Mutating a nanobody against a DUF3168 protein

The target is a DUF3168 domain-containing protein from Tetragenococcus halophilus.

Target sequence: MDFINAALPLVKFYNDTLDLFESVRANKLDSGAPLPALMVKQVDRTTIQLLVRADDDIEAMNLCEFIGNDIKRNFDRVKGINIFDIDFQTTPTPDLDEETDKPECWCYLDIKYFEN

Starting nanobody (both chains are numbered sequentially): QVQLVESGGGLAKPGGSLRLSCVATGTVFNMATLGWYRQAPGKDRELVAEITSGGSTNYADSVKGRFTISRDDAKNAVYLQMSDLKSEDTAVYYCNINVKIPGSSRTVELNRWGQGTRVTVSS

Backbone model:
């Protein structure tokens, strides 16, 4: 059962196709990242974190919910993503970036892989 | 970048029919509102029909009962079936994709237009 990084294909897909975020990055957002910004991080073999940083908390939450649902509906159209399914593990959770004091919202998604 | 490509325009006689198609390339927004707008020479662009991600439709009064909007999310496509065409329907028809994400004081919006397809209805 091979480890497959799903976060990198997702970052590439949304950088190439979706113009709703000013920046899309893997693993972390720099403090100067243009907002609204999306971070995608593979936190373990079956779990991806989505994090949105934005200028207000409602915007961050609604963008996080939107992008999680868009991934759920469209993952099979992402080149290089080799997974069977992906769905919410957690609901969008509001937070604050301590360095910038900007609102954030994050969630975790569960990955299911094809069986070998 | 989301790109929209319209097709199906052309010449028709009064009472005729045309079917417009629009395909989104580059991404899929099956969570988006899709629409058809038109602009006649010297006039403002106006809504013709729209369809939400949930399938709810809205039509301009001038086209109700004659035009039908539909979507096929698997093909990234939206269609406009035009029947009982009138000379007043002569215009360039534009496809639109729209996503609105409300915030506290503003709405983050994706709004994209196709290049248009010309429909001419004449005797």
């Amino acid at each position: 059962m091979d480890f497959i990084n799903a976060a990198l294909p997702l970052v590439k897909f949304y950088n190439d196709t979706l113009d709703l975020f000013e920046s899309v990055r893997a693993n972390k957002l720099d403090s100067g990242a243009p907002l609204p910004a999306l971070m995608v991080k593979q936190v373990d073999r079956t779990t991806i974190q989505l994090l949105v940083r934005a200028d207000d908390d409602i915007e961050a939450m609604n963008l996080c919910e939107f992008i999680g649902n868009d991934i759920k509906r469209n993952f099979d159209r992402v080149k290089g993503i080799n997974i069977f399914d992906i769905d919410f593990q957690t609901t969008p959770t509001p937070d604050l970036d301590e360095e910038t004091d900007k609102p954030e919202c994050w969630c975790y998604l569960d990955i299911k892989y094809f069986e070998n | 970048q989301v790109q929209l490509v319209e097709s199906g325009g052309g010449l028709a006689k009064p009472g005729g029919s045309l079917r417009l198609s629009c395909v989104a390339t580059g991404t899929v927004f099956n969570m988006a509102t899709l629409g058809w707008y038109r602009q006649a020479p010297g006039k403002d662009r106006e809504l013709v029909a729209e369809i939400t991600s949930g399938g709810s439709t809205n039509y301009a009064d001038s086209v109700k009962g004659r035009f039908t909007i539909s979507r096929d999310d698997a093909k990234n496509a939206v269609y406009l079936q035009m029947s009982d065409l009138k000379s007043e329907d002569t215009a360039v028809y534009y496809c639109n994709i729209n996503v609105k994400i409300p915030g506290s004081s503003r709405t983050v919006e994706l709004n994209r237009w196709g290049q248009g397809t010309r429909v001419t209805v004449s005797s």

All structures and binding outcomes here are computed predictions, not assay results.

Problem: If I mutate the binder's isoleucine 101 to phenylalanine and arginine 112 to tryptophan, both in CDR3, does predicted binding go down?

Solution: Yes, sharply, with no reliable pose. In the starting design, which remains the running best, Ile101 nestles against target Leu20, Asn62, Leu63 and Phe66, where a ring may not fit. Tryptophan also cannot keep Arg112's salt bridge to target Asp19.

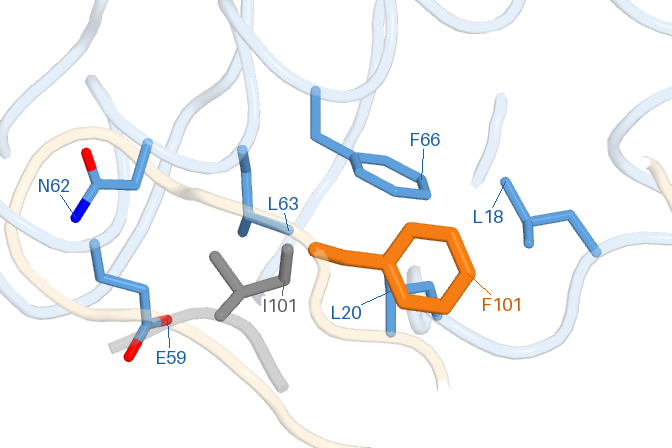
Isoleucine 101 to phenylalanine, overlaid on the earlier pose near Leu20, Leu63 and Phe66, with the old side chain gray, the new orange and target residues blue. Dashes in these pictures mark polar contacts in a single prediction; a bond that most other predictions lack is treated as absent in the text.

Problem: Would asparagine 30 to threonine (CDR1) with valine 108 to tyrosine (CDR3) change predicted binding?

Solution: Yes, it is much weaker, and placement is uncertain. Asn30 hydrogen-bonds to target Arg73 and Asn74, while Val108 touches target Leu20 and Glu59. Threonine may be too short, or tyrosine too bulky.

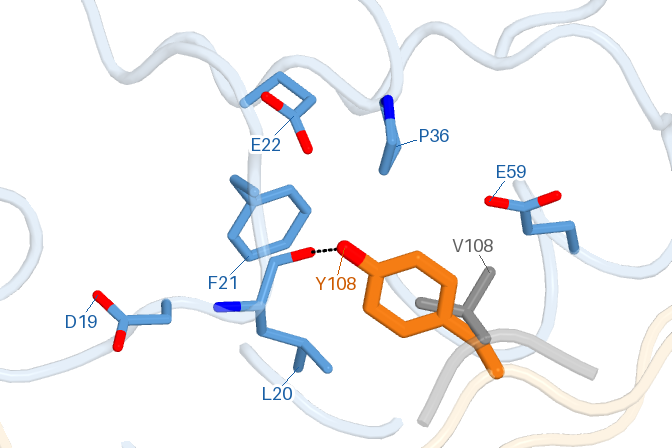
Valine 108 to tyrosine near target Leu20 and Glu59.

Problem: Summarise the predicted consequence of phenylalanine 29 to histidine (CDR1) with glycine 103 to isoleucine (CDR3).

Solution: Greatly reduced binding, without a dependable pose. Phe29 has no stable target contact and Gly103 only grazes target Asp56, Ile58 and Glu59, so contacts explain little. The loop may need glycine's flexibility.

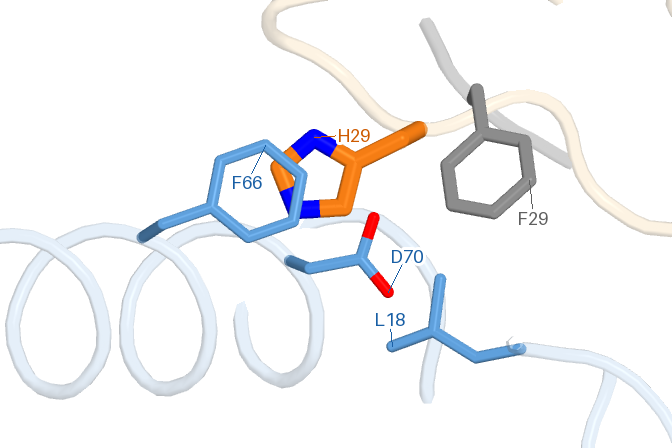
Phenylalanine 29 to histidine on the earlier pose, near target Leu18, Phe66 and Asp70.

Problem: Good or bad for predicted binding: phenylalanine 29 to glycine with leucine 110 to tyrosine (CDR3)?

Solution: Very bad, and no clear pose emerges. Leu110 rests against target Asp19 and Leu20, where tyrosine could be oversized, and glycine may loosen CDR1.

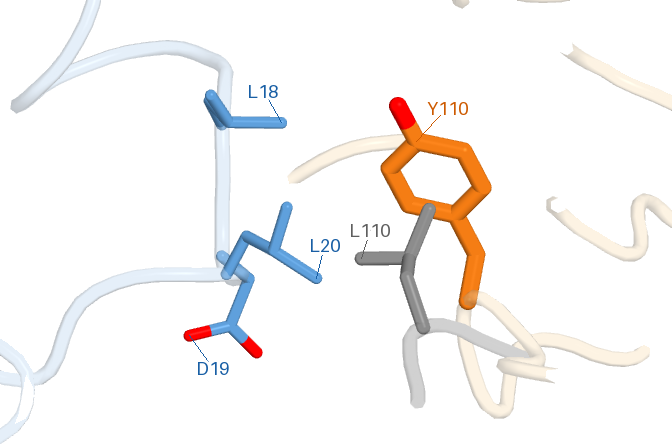
Leucine 110 to tyrosine on the earlier pose, near target Leu18, Asp19 and Leu20.

Problem: If I introduce leucine 110 to proline and arginine 112 to histidine, does predicted binding drop?

Solution: Yes, steeply, leaving the pose unresolved. Both original residues contact target Asp19. Proline may distort the backbone, and the shorter, mostly neutral histidine is a poor substitute in a salt bridge.

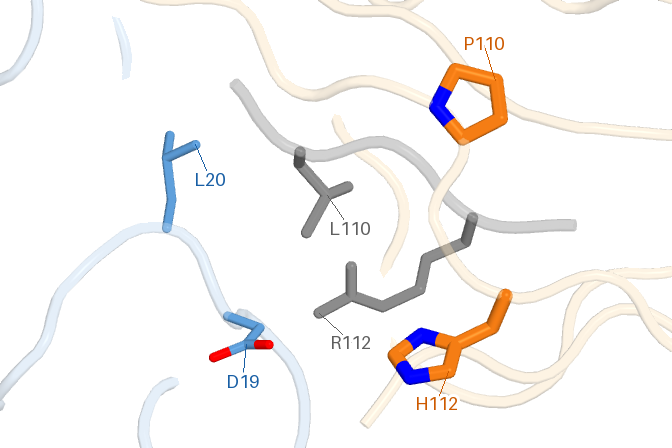
Leucine 110 to proline and arginine 112 to histidine on the earlier pose, near target Asp19 and Leu20.

Problem: Would methionine 31 to phenylalanine (CDR1) with arginine 112 to tyrosine alter predicted binding?

Solution: Yes, it weakens, and the binder shifts. Met31 lies against target Phe66, Asn69, Asp70 and Arg73, whereas Phe31 meets Asn62, Glu65 and Phe66, perhaps because a rigid ring cannot follow methionine's path. Tyr112 makes no lasting contact, and binder Asn30 loses its hydrogen bonds.

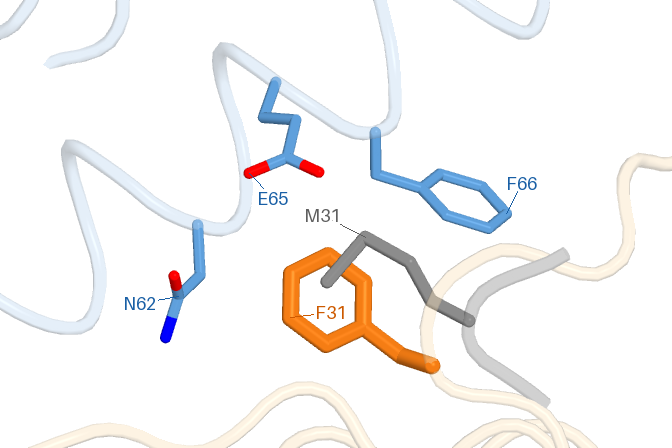
Methionine 31 to phenylalanine, with the old binder laid onto the new pose, near target Asn62, Glu65 and Phe66.

Problem: Summarise the predicted effect of glycine 26 to leucine (CDR1) with arginine 112 to glycine.

Solution: Much reduced binding, with no trustworthy placement. Gly26 just brushes target Thr17, and leucine may strain the loop there. Gly112 has no side chain to reach target Asp19.

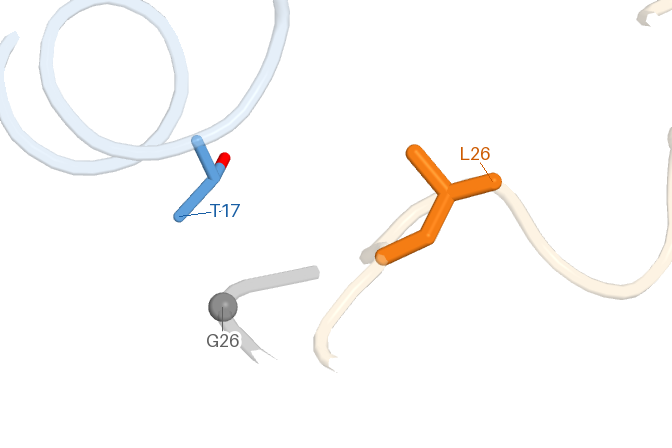
Glycine 26 to leucine on the earlier pose, near target Thr17.

Problem: Good or bad for predicted binding: phenylalanine 29 to tyrosine with leucine 110 to valine?

Solution: Good, and this variant becomes the running best. Unlike the unengaged Phe29, Tyr29 settles among target Tyr14, Thr17, Leu18, Leu20, Phe66 and Asp70 and hydrogen-bonds to Leu18's backbone. This largely hydrophobic pocket plausibly suits a ring with a polar tip.

Val110 trades target Asp19 for Leu18 and keeps Leu20, while binder Val2 and Thr27 gain contacts nearby. Arg112's salt bridge disappears, so it is evidently dispensable. Either mutation could drive the gain.

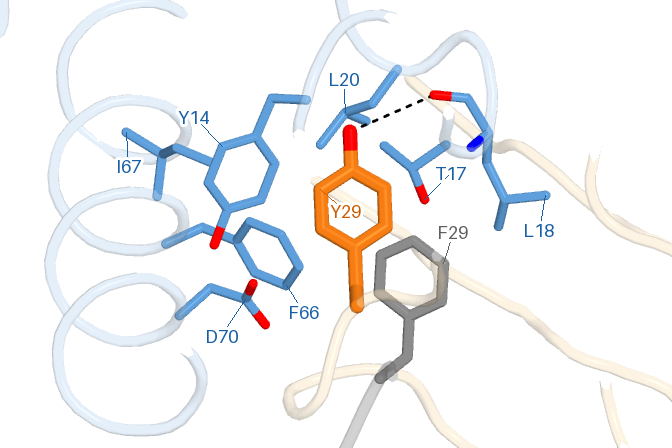
Phenylalanine 29 to tyrosine among target Tyr14, Leu18, Leu20, Phe66 and Asp70.

Problem: If I introduce tyrosine 29 to aspartate and serine 53 to asparagine (CDR2), does predicted binding fall?

Solution: Yes, heavily, and the pose becomes unreliable. Aspartate would put a negative charge in the hydrophobic pocket, beside target Asp70, which is probably costly. Asparagine might also disturb Ser53's backbone hydrogen bond with target Arg73.

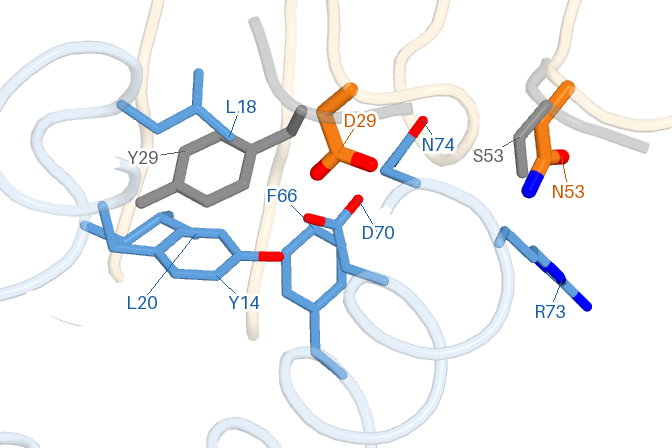
Tyrosine 29 to aspartate and serine 53 to asparagine near target Leu18, Phe66, Asp70 and Arg73.

Problem: Would isoleucine 97 to threonine with isoleucine 101 to valine, both in CDR3, bind differently from the running best?

Solution: Yes, far more weakly by prediction, with no settled pose. Ile97 only skims target Leu18, but Ile101 covers the patch around target Leu63 and Phe66. Both mutations remove hydrophobic surface, which may loosen the interface or the loop itself.

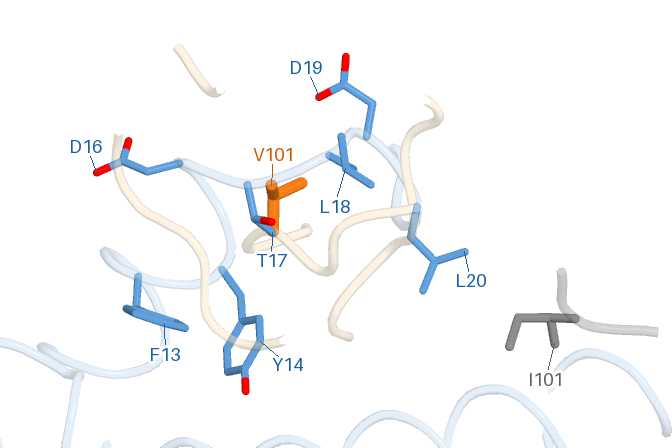
Isoleucine 101 to valine on the earlier pose, with target Leu18, Asp19 and Leu20.

Problem: Summarise the predicted consequence of tyrosine 29 to leucine with serine 104 to aspartate (CDR3).

Solution: Greatly reduced binding. Leu29 stays in the pocket but loses target Thr17, Leu20 and the hydrogen bond to Leu18. Asp104 keeps a backbone hydrogen bond to target Asp56, but replaces serine's side-chain bond with a like charge, which probably repels.

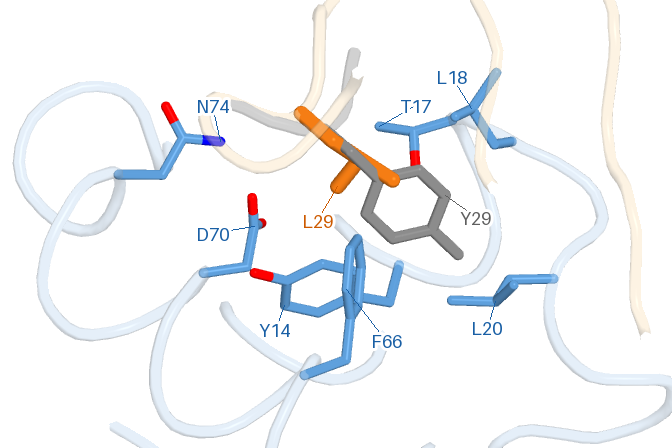
Tyrosine 29 to leucine among target Tyr14, Leu18, Phe66 and Asp70.

Problem: Good or bad for predicted binding: asparagine 30 to phenylalanine with serine 104 to alanine?

Solution: Good, so both mutations join the running best. Phe30 gives up Asn30's hydrogen bond to target Arg73, but still lies against Arg73 and Asn74 and keeps the backbone bond to Asp70. Aromatic rings often pair well with arginine. Ala104 loses serine's side-chain bond but keeps the backbone one, and tucks against target Asp56 and Ile58. Nonpolar contact may be worth more at either site.

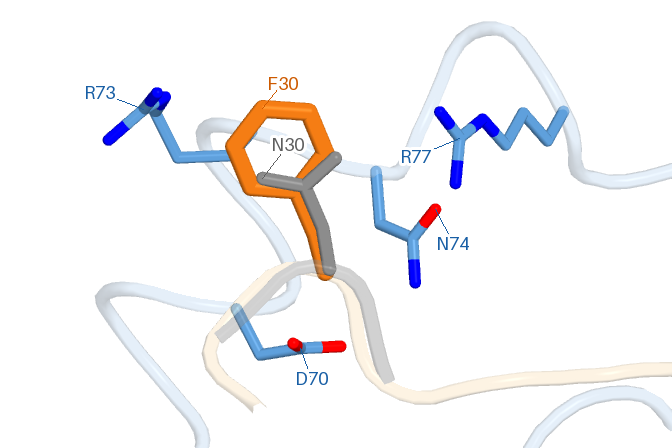
Asparagine 30 to phenylalanine beside target Asp70, Arg73 and Asn74.

Problem: If I introduce phenylalanine 30 to glycine and methionine 31 to isoleucine, does predicted binding go down?

Solution: Yes, a long way. Gly30 retains the backbone bond to target Asp70 but no longer covers Arg73 and Asn74. Ile31 keeps methionine's partners, so the missing ring is the more visible suspect.

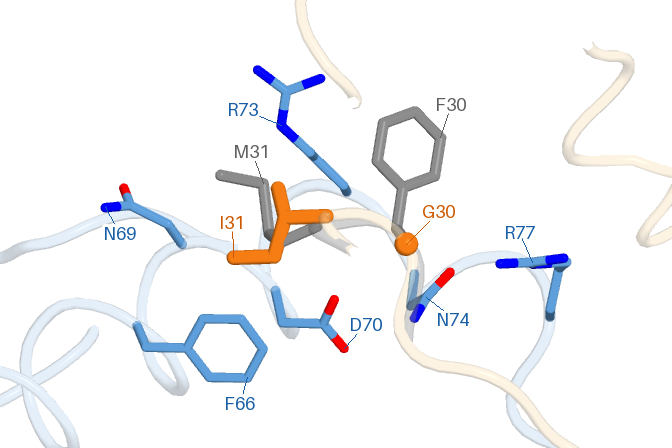
Methionine 31 to isoleucine and phenylalanine 30 to glycine near target Phe66, Asp70, Arg73 and Asn74.

Problem: Would proline 102 to arginine (CDR3) with valine 110 to leucine change predicted binding?

Solution: Yes, it weakens. Arg102 preserves the backbone hydrogen bond to target Asn62, and Leu110 adds target Asp19 to Leu18 and Leu20. The contacts do not explain the decline, though proline may help hold the loop's shape.

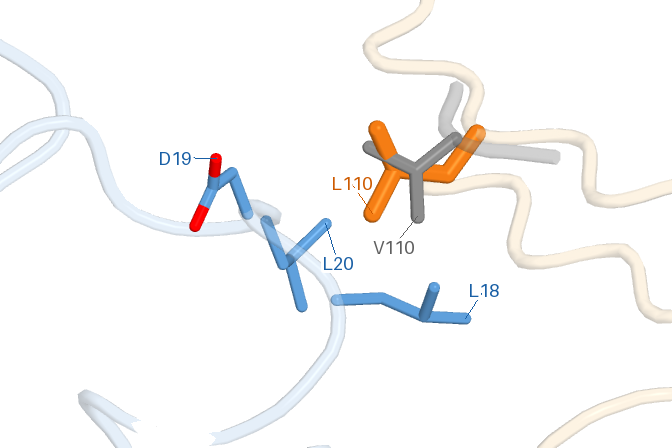
Valine 110 to leucine beside target Leu18, Asp19 and Leu20.

Problem: Summarise the predicted effect of methionine 31 to isoleucine with proline 102 to tyrosine.

Solution: Reduced binding. Ile31 still meets target Phe66, Asn69 and Asp70, and Tyr102 still bonds to target Asn62, so again contacts give no explanation. This drop is smaller than when Ile31 accompanies Gly30, hinting that Phe30 matters.

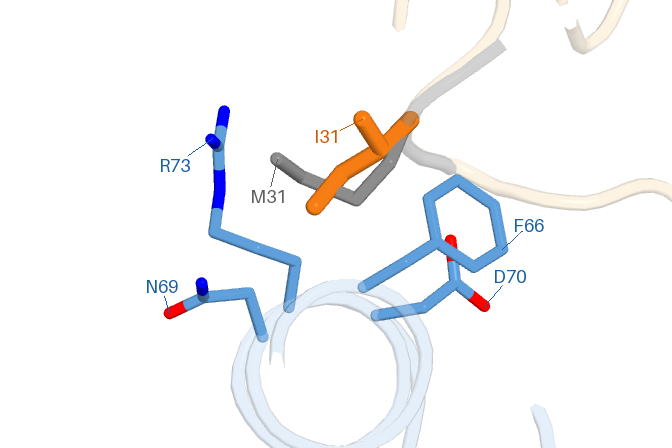
Methionine 31 to isoleucine near target Phe66, Asn69 and Asp70.

Problem: Good or bad for predicted binding: methionine 31 to alanine with valine 110 to tyrosine?

Solution: Very bad. Ala31 reaches only target Phe66, losing Asn69 and Asp70. Tyr110 swaps target Leu18 for Asp19, and binder Val2 and Thr27 lose contacts along that target loop, possibly displaced by the ring. Arg112's salt bridge returns without rescuing the variant.

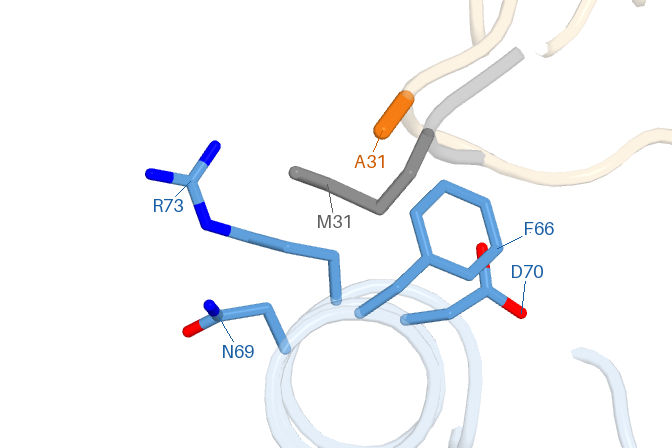
Methionine 31 to alanine near target Phe66, Asn69 and Asp70.

Problem: If I introduce tyrosine 29 to phenylalanine and phenylalanine 30 to tyrosine, does predicted binding drop?

Solution: Yes, it drops. Phe29 now fills the pocket but cannot hydrogen-bond to target Leu18, while Tyr30 merely repeats Phe30's contacts. Binder Val99 and Ile101 also lose target Leu20. The hydroxyl seems more useful at position 29.

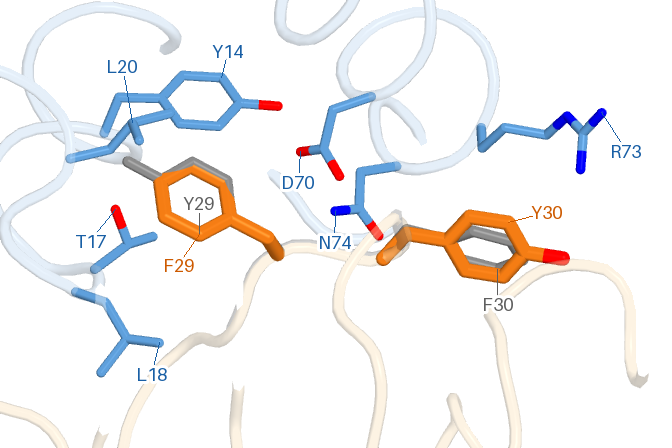
Tyrosine 29 to phenylalanine and phenylalanine 30 to tyrosine near target Leu18, Asp70 and Arg73.

Problem: Would isoleucine 101 to tyrosine with glycine 103 to isoleucine bind differently from the running best?

Solution: Yes, far more weakly by prediction, with no credible pose. Tyrosine may crowd Ile101's site by target Leu63 and Phe66, and isoleucine may restrict the loop where Gly103 passes target Ile58.

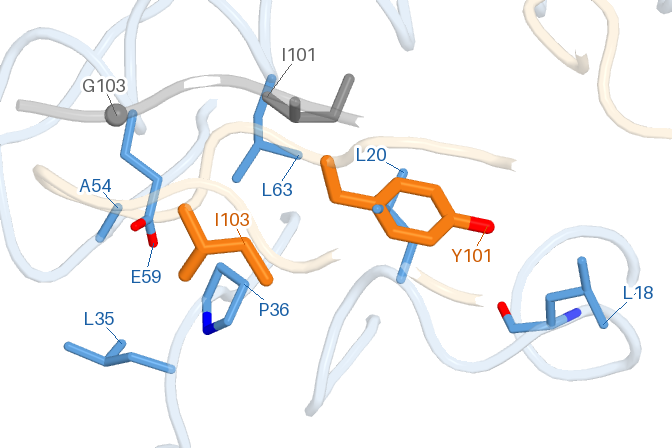
Isoleucine 101 to tyrosine and glycine 103 to isoleucine on the earlier pose, near target Leu20, Glu59 and Leu63.

The overall best carries Tyr29, Phe30, Ala104 and Val110. It is predicted to bind far better than the start, with a confidently modelled interface.

Final sequence: QVQLVESGGGLAKPGGSLRLSCVATGTVYFMATLGWYRQAPGKDRELVAEITSGGSTNYADSVKGRFTISRDDAKNAVYLQMSDLKSEDTAVYYCNINVKIPGASRTVEVNRWGQGTRVTVSS

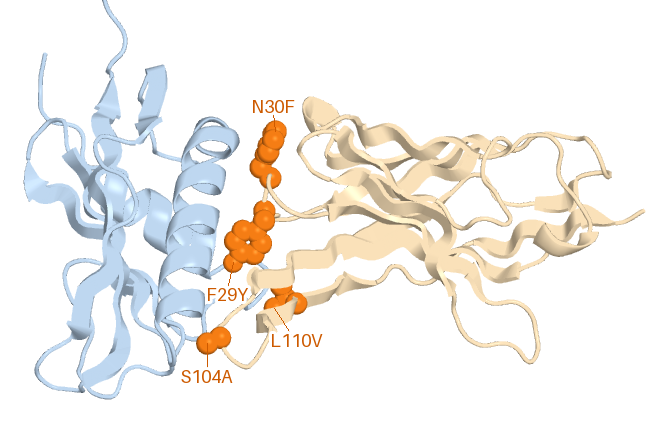
The final complex, with the target pale blue, the binder pale orange and the changed side chains as orange spheres.

Because mutations come in pairs, each preference is an inference. In CDR1, the predictions favor tyrosine at 29, filling the target's hydrophobic pocket and bonding to Leu18's backbone, phenylalanine at 30 against target Arg73 and Asn74, and flexible methionine at 31 along target Phe66 to Asp70.

In CDR3, they favor isoleucine at 101 against target Leu20, Leu63 and Phe66, proline at 102, glycine at 103, small neutral alanine at 104, and compact valine at 110 against target Leu18 and Leu20. Binder Arg106 keeps an untested salt bridge to target Glu59. The predictions discourage negative charge near target Asp56 or Asp70, shrinking the side chains at binder positions 29 to 31, and aromatic rings at 31, 101, 108 or 110.